# Substitutions in a minibinder against a UBC9-like enzyme

The surface this minibinder covers mixes oily side chains, exposed backbone and charge, along loops, a strand and a helix of the target. That target is a UBC9-like SUMO-conjugating enzyme from a bony vertebrate. All structures and binding outcomes here are computed, with no experiment behind them.

Target sequence: MCVVFTSIEYYIQQSRLYASLPLYKLFYHTKSPIFTVSNINIPTLWEGGLYKLRMLFKDDYPSSPPKCKFEPPIFHPNVYPSGTVCLSILEEDKDWRPAITIKQILLGIQELLNEPNIQDPAQAEAYTIYCQNRMDYEKRVRAQARKFAPT

Starting binder, 91 residues: GKLSEEDIEKSFYESLNDLLEEHEKSKGKPFSVKLRRPSHHGDDDDDDVEELEFDPNGDNDPFWDSLQSFNPNIDPKKFNTIKIIIKQLLQ

The two are predicted to dock like this:
Amino acid sequence: MCVVFTSIEYYIQQSRLYASLPLYKLFYHTKSPIFTVSNINIPTLWEGGLYKLRMLFKDDYPSSPPKCKFEPPIFHPNVYPSGTVCLSILEEDKDWRPAITIKQILLGIQELLNEPNIQDPAQAEAYTIYCQNRMDYEKRVRAQARKFAPT
Amino acid sequence: GKLSEEDIEKSFYESLNDLLEEHEKSKGKPFSVKLRRPSHHGDDDDDDVEELEFDPNGDNDPFWDSLQSFNPNIDPKKFNTIKIIIKQLLQ
């Protein structure tokens, strides 16, 4: 039985600018002048934090989705304690399609950060707080953003 | 000396990182990229470099063929997966 670990996973982590794209860069990209010119720039609770995302690809990609993990794990209702992102487009037996691109995955994760899915709890603490007390949820997310700010 | 799998793997991923860096500098225009053959750490053999044209909007078979030939032990299925990933990052 062949070991499925690929060299891509290792170098993707070590090449932080390309394959382990921080969602902080995605927030800057989506706040580009194009959004400012034609749309109101909507601030997010996550602004200011640098969140490292590792994407792990099998050798049969794009037939199978990548596994996406925050490292370290983050406080979010749809992120497992392991850091793994719970999102239907990342599930082979749900909404994954081979035509879904890496950029579309990153945009989907960014949207998930802003709009938790109450149907798919992955982390009890964040899920419970999100459902019971939105003010406390927002305070926790803003405190996390300060903790994850680049030094 | 003899090349290790680590030396080959390092050369391979360094070439891909160089490609991504040059692509970002080029802002969508064709650019030159240097491919490095695998070598022992610290080797100074200048014959290990091939310079190729890369067009973000075109087919780049010469680049991919050379990269694959420099890394003959990489499983062809894995190589194709990496190629797909890199092409998506270049878009």
């Amino acid at each position: 039985m062949c070991v499925v670990f690929t060299s891509i996973e290792y170098y993707i982590q070590q090449s932080r600018l390309y394959a382990s794209l921080p969602l902080y860069k995605l927030f800057y990209h989506t706040k580009s002048p194009i959004f400012t010119v034609s749309n109101i720039n909507i601030p997010t609770l996550w602004e200011g934090g640098l969140y490292k995302l590792r994407m792990l690809f099998k050798d049969d990609y794009p037939s199978s989705p990548p596994k996406c993990k925050f490292e370290p794990p983050i406080f979010h209702p749809n992120v497992y304690p392991s850091g793994t992102v719970c999102l239907s487009i990342l599930e082979e037996d749900k909404d994954w399609r081979p035509a879904i691109t890496i950029k579309q995955i990153l945009l989907g994760i960014q949207e998930l950060l802003n709009e938790p899915n109450i149907q798919d709890p992955a982390q009890a603490e964040a899920y419970t707080i999100y459902c019971q007390n939105r003010m406390d949820y927002e305070k926790r997310v803003r405190a996390q953003a300060r903790k994850f700010a680049p030094t | 000396g003899k090349l290790s799998e680590e030396d080959i793997e390092k050369s391979f991923y360094e070439s891909l990182n160089d490609l991504l860096e040059e692509h970002e500098k080029s802002k969508g225009k064709p650019f030159s990229v240097k491919l490095r053959r695998p070598s022992h750490h610290g080797d100074d053999d200048d014959d290990d470099v091939e310079e190729l044209e890369f067009d973000p909007n075109g087919d780049n078979d010469p680049f991919w063929d050379s990269l694959q030939s420099f890394n003959p032990n990489i499983d062809p299925k894995k190589f194709n997966t990496i190629k797909i990933i890199i092409k998506q990052l270049l878009q």

At the start, the binder's third helix lies against a patch that includes target F57, D59, Y61 and I102. Each variant is made from the working design, the best so far, and compared with it.

## E to Y at position 9

What happens when this glutamate in the binder's first helix becomes aromatic? Predicted affinity is essentially unchanged. Neither side chain holds a steady contact with the target. The binder shifts, and its K78 gains a salt bridge to target D59, but with no net benefit. The starting sequence remains the working design.

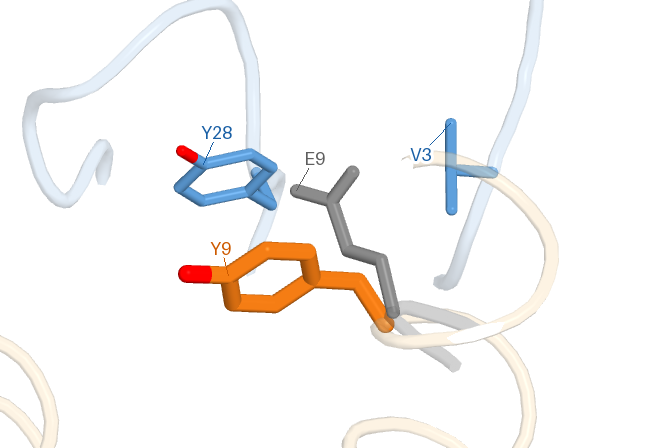
E to Y at position 9 near target V3 and Y28, with the old binder overlaid on the new pose, the old side chain gray, the new orange and target residues blue. Only one of the repeated predictions is pictured each time, with dashes for its possible hydrogen bonds; only those that persist from model to model count as bonds in the text.

## E to M at position 21, I to R at 82, L to K at 89

How does the binder fare with one substitution in its first helix and two in its third? It is a much poorer predicted binder, with no reliable placement on the target. Of the three original residues, only L89 made steady contact, against target I102. A charged lysine plausibly suits that oily neighbor badly, but the three effects cannot be separated.

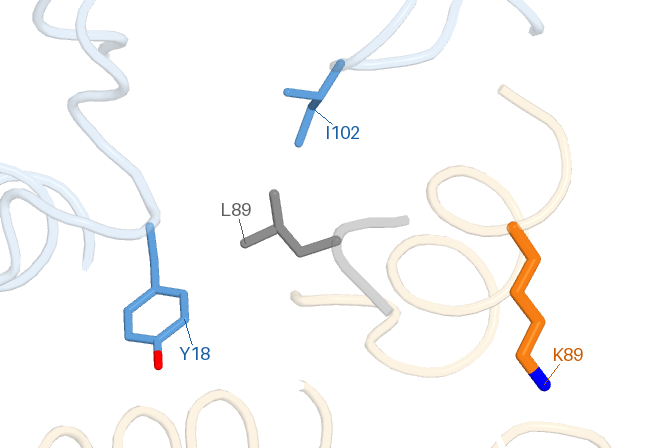
L to K at position 89, overlaid on the earlier pose, with target Y18 and I102.

## Q to I at position 88

Can a hydrophobic side chain stand in for this third-helix glutamine? The predicted effect is strongly negative, and no convincing complex emerges. Binder Q88 rests against target T101 and I102 while hydrogen bonding to Y61 and the backbone of I102. An isoleucine side chain can make neither bond, which probably leaves those polar groups without a partner.

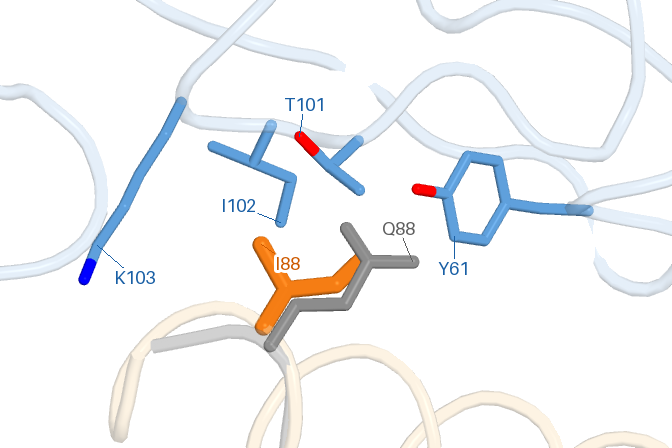
Q to I at position 88, overlaid on the earlier pose, with target Y61, T101, I102 and K103.

## I to F at position 85

What does a larger hydrophobic residue do one turn back along the helix? It is predicted to weaken binding severely, leaving the binder's position uncertain. Binder I85 nestles among target I8, F57, Y61 and I102. Phenylalanine is suitably oily, so the likely difficulty is fitting its rigid ring into that space.

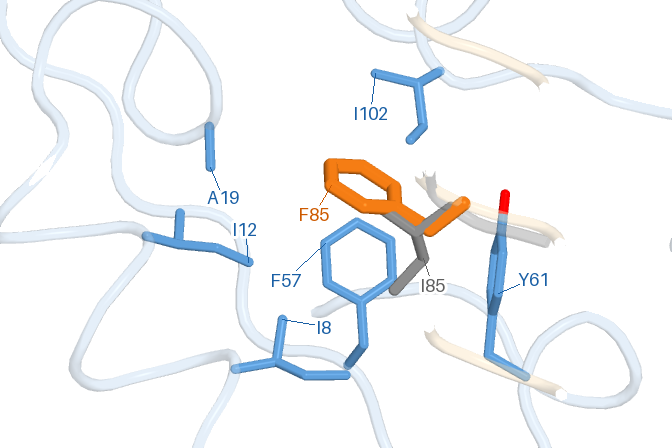
I to F at position 85, overlaid on the earlier pose, with target I8, F57, Y61 and I102.

## Y to H at position 13, I to M at 85, Q to N at 91

What about a flexible methionine at 85, together with substitutions in the first helix and at the binder's tail? The calculation heavily disfavors this variant and finds no dependable pose. Binder Y13 had no steady contact, and Q91 bonded to target K103 through its backbone, which asparagine also offers. Losing I85 is therefore the main suspect, though it is not tested alone here.

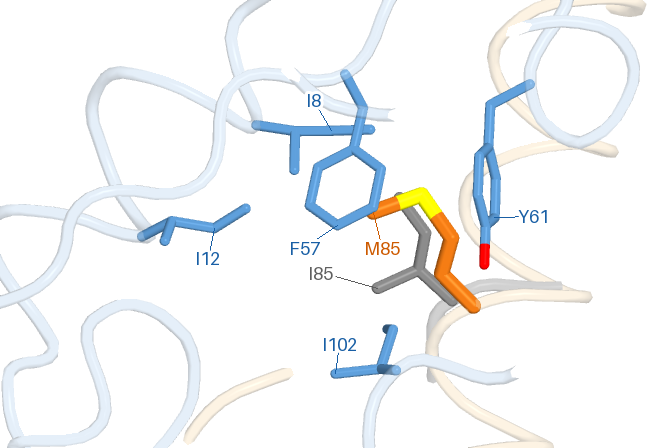
I to M at position 85, overlaid on the earlier pose, with target I8, F57, Y61 and I102.

## I to L at position 85

Does it matter if isoleucine becomes its isomer? Predicted affinity decreases sharply. Yet binder L85 touches the same target residues, I8, F57, Y61 and I102, so the contacts do not explain the loss. Isoleucine branches closer to the backbone, and the results with F, M and L together suggest that this site reads shape as well as hydrophobicity.

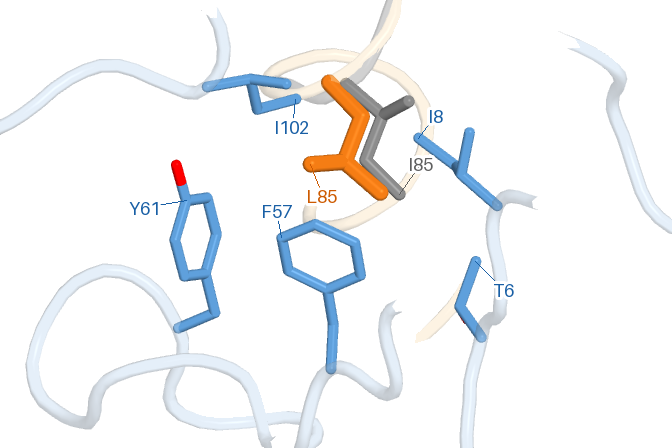
I to L at position 85, with the old binder overlaid on the new pose, among target I8, F57, Y61 and I102.

## E to Q at position 9

What follows from removing this first-helix charge while keeping the size? The predicted effect is neutral. The pose moves, but glutamine, like glutamate and tyrosine, finds no lasting partner on the target. The position appears tolerant, and the working design keeps E9.

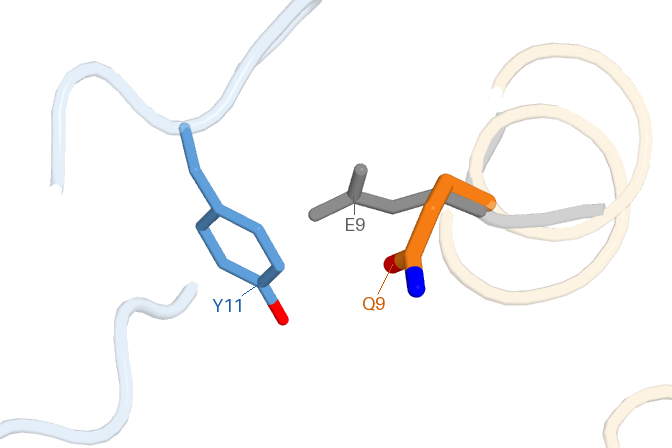
E to Q at position 9, with the old binder overlaid on the new pose, near target Y11.

## N to Q at position 17, E to D at 21, Q to Y at 88

How do two conservative first-helix substitutions combine with a tyrosine at 88? The variant is predicted to bind far more weakly and has no trustworthy pose. Binder N17 and E21 had no steady contacts, whereas Q88 bonded to target Y61 and the I102 backbone. A bulky ring with one hydroxyl is unlikely to reproduce the amide's geometry, although the other substitutions may contribute.

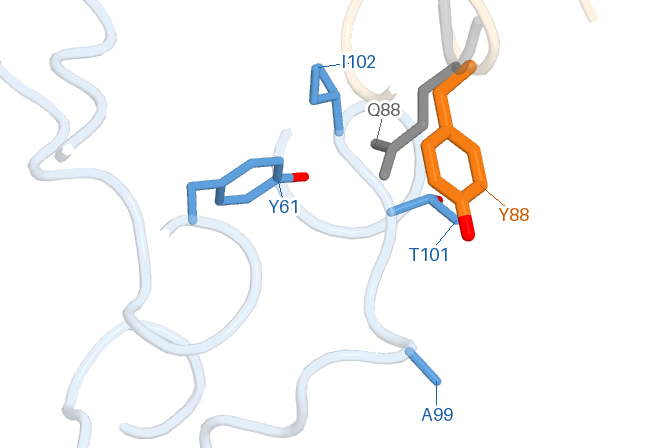
Q to Y at position 88, overlaid on the earlier pose, with target Y61, T101 and I102.

## Y to I at position 13, L to I at 20, L to A at 89

What do two isoleucines in the first helix and an alanine in the third produce? Predicted affinity falls steeply, and the binder cannot be placed with confidence. Alanine may be too short to replace binder L89 against target I102. Binder Y13 and L20 had no steady target contacts but could support the fold, so the cause stays open.

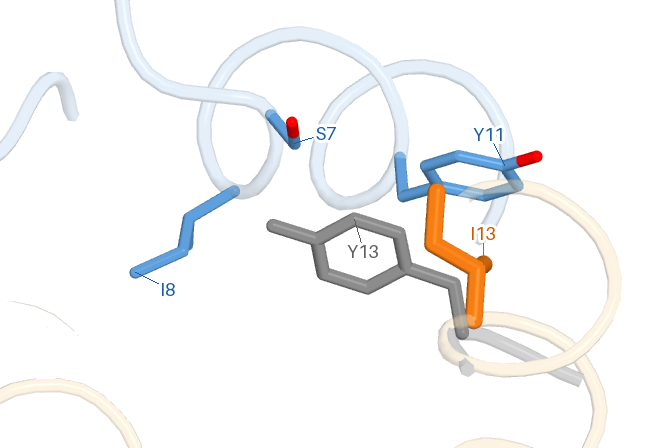
Y to I at position 13, overlaid on the earlier pose, with target S7, I8 and Y11.

## L to P at position 20

How does the first helix take a proline? This substitution is predicted to weaken binding. Neither residue steadily touches the target, yet the pose changes. Proline lacks the backbone NH that a helix uses for hydrogen bonding, so the harm may come through the binder's own structure. The starting sequence is still the working design.

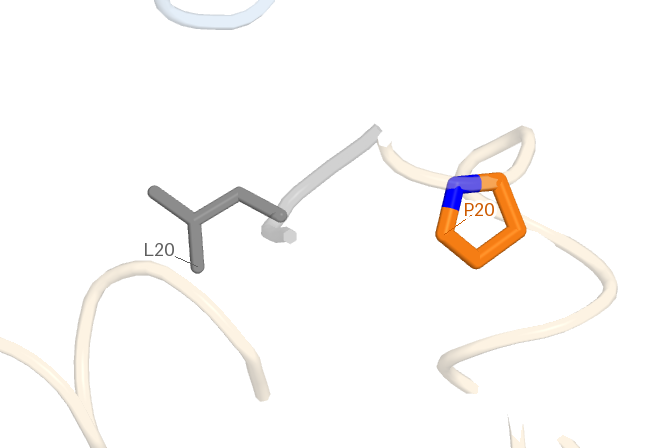
L to P at position 20, with the old binder overlaid on the new pose and no target residue near enough to draw.

## T to V at position 81

What happens when a methyl replaces this third-helix hydroxyl? The predicted effect is positive, and the variant becomes the working design. Binder T81 hydrogen bonded to the backbone of target D59 and leaned on Y61. Valine gives up the bond and packs against both residues.

Elsewhere, binder I85 loses touch with target Y61, and binder L89 with target I102. Since the variant comes out ahead anyway, nonpolar packing at 81 seems to be worth more than the hydrogen bond.

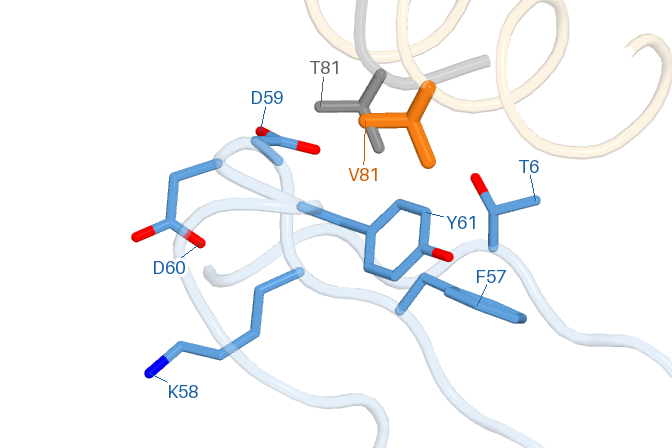
T to V at position 81, with target F57, K58, D59, D60 and Y61.

## E to Y at position 9, L to V at 52, I to A at 82

What does tyrosine at 9 do alongside smaller residues in the binder's second strand and third helix? The combination is favored by the calculation, and all three substitutions join V81 in the working design. None of the new side chains contacts the target steadily, and alanine gives up the contact that binder I82 made with target T6.

The pose shifts, and binder K78 forms a salt bridge with target D59. That bridge also appeared with Y9 alone, without benefit, so neither it nor any single substitution can take the credit.

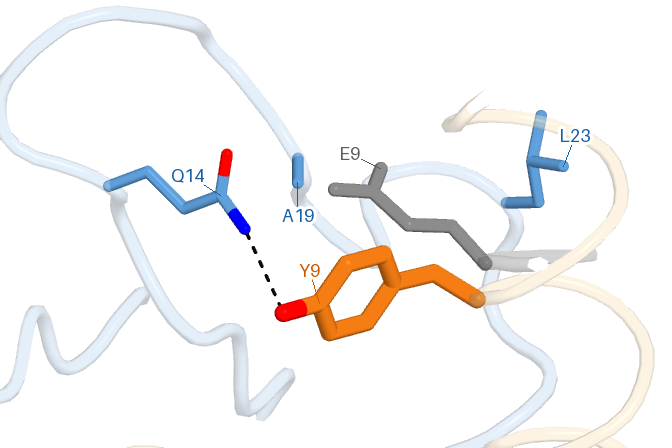
E to Y at position 9, with target Q14, A19 and L23.

## L to I at position 20

Does moving the branch of this first-helix side chain matter? Predicted binding stays about level. In the working design, binder L20 now lies against target L26, while in the variant's shifted pose, isoleucine meets target Y24. One hydrophobic contact apparently serves as well as the other, and L20 is retained.

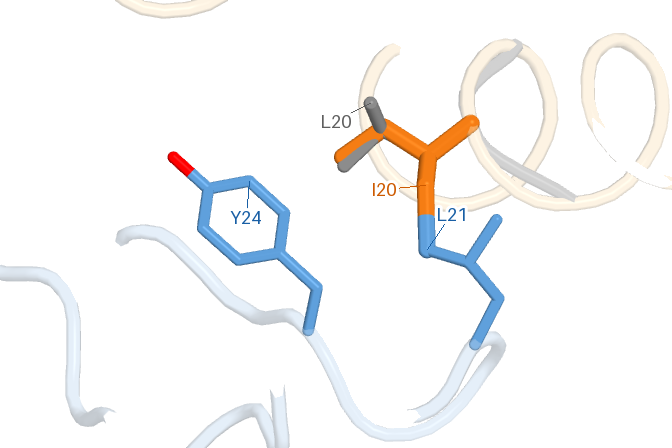
L to I at position 20, with the old binder overlaid on the new pose, beside target L21 and Y24.

## Q to K at position 88

Can a long, charged hydrogen-bond donor do the glutamine's job? This variant is a far poorer predicted binder. Lysine still touches target Y61 and bonds to the backbone of P98 and I100, but the hydrogen bonds to Y61 and I102 are gone.

As the pose shifts, binder I84 picks up target P62 and binder I85 regains target Y61, without making up the loss. Taken with isoleucine and tyrosine, this suggests that the site wants glutamine's particular reach and its ability to both donate and accept.

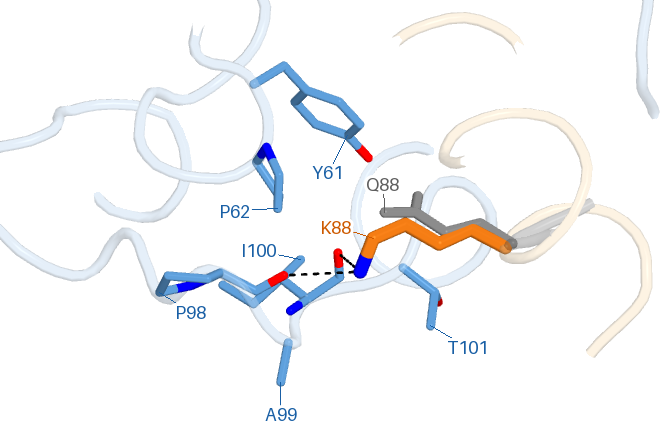
Q to K at position 88, with the old binder overlaid on the new pose, among target Y61, P62, P98, I100 and T101.

## E to D at position 5

What comes of shortening an acidic side chain early in the first helix? Predicted affinity hardly moves. Glutamate had no steady contact, and aspartate only grazes target V4 in a shifted pose. The position seems peripheral, and E5 stays.

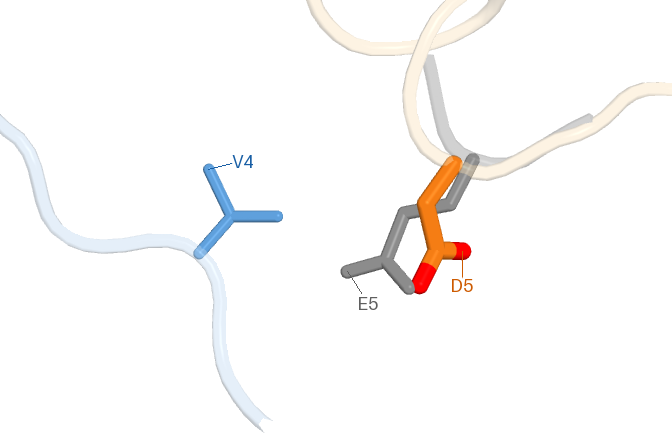
E to D at position 5, with the old binder overlaid on the new pose, near target V4.

## Y to F at position 13, N to E at 73, V to T at 81

How does threonine at 81 fare with a first-helix phenylalanine and a loop glutamate? The variant is disfavored by the calculation and is not kept. The pose shifts, and where binder Y13 rested on target L21, phenylalanine merely brushes target F27. Position 73 has no steady contact either way.

Binder T81 recovers its bond to the target D59 backbone but loses valine's packing, while binder I85 again meets target Y61. The decline agrees with the earlier preference for valine, though the three substitutions are not separated.

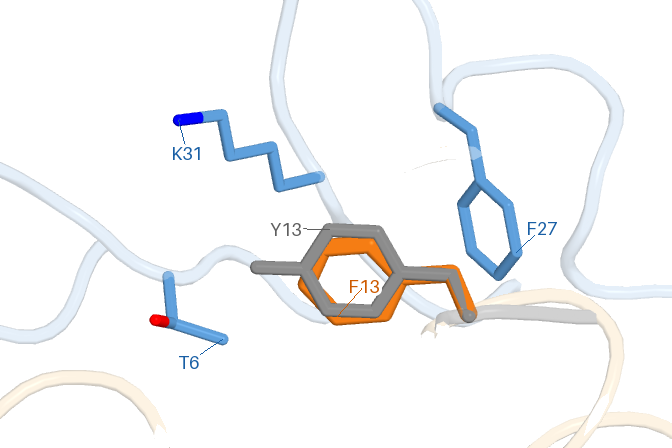
Y to F at position 13, with the old binder overlaid on the new pose, near target T6, F27 and K31.

## What this target wants from a binder

The best design overall carries Y9, V52, V81 and A82. It is a far better predicted binder than the start, and its interface is modelled with confidence.

Final binder: GKLSEEDIYKSFYESLNDLLEEHEKSKGKPFSVKLRRPSHHGDDDDDDVEEVEFDPNGDNDPFWDSLQSFNPNIDPKKFNVAKIIIKQLLQ

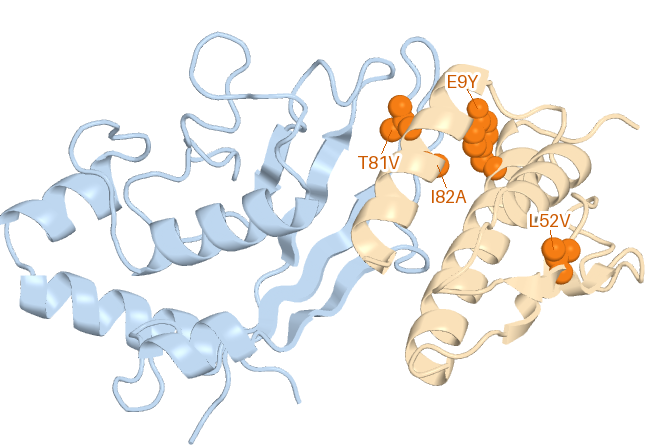
The final complex, with the target pale blue, the binder pale orange and side chains that differ from the start as orange spheres.

The predictions favor an interface carried by the binder's third helix. Position 88 wants glutamine, hydrogen bonded to target Y61 and the I102 backbone. Position 85 wants isoleucine, against target F57 and I102. Position 81 prefers valine to threonine, against target D59 and Y61, while binder I84 also covers Y61.

Around this core, binder K78 pairs with target D59, and the backbone of binder Q91 bonds to target K103. In the first helix, Y13 rests on target L21, N17 bonds to the target L26 backbone, and L20 packs against L26, with isoleucine an acceptable alternative at 20. Binder positions 5 and 9 tolerate the substitutions tried.

The calculations argue against replacing Q88 or I85, even with a close relative such as leucine at 85, and against proline at 20. Replacing L89 calls for caution, though it was only changed alongside other residues. On this surface, the predictions favor a precise fit over a longer list of contacts.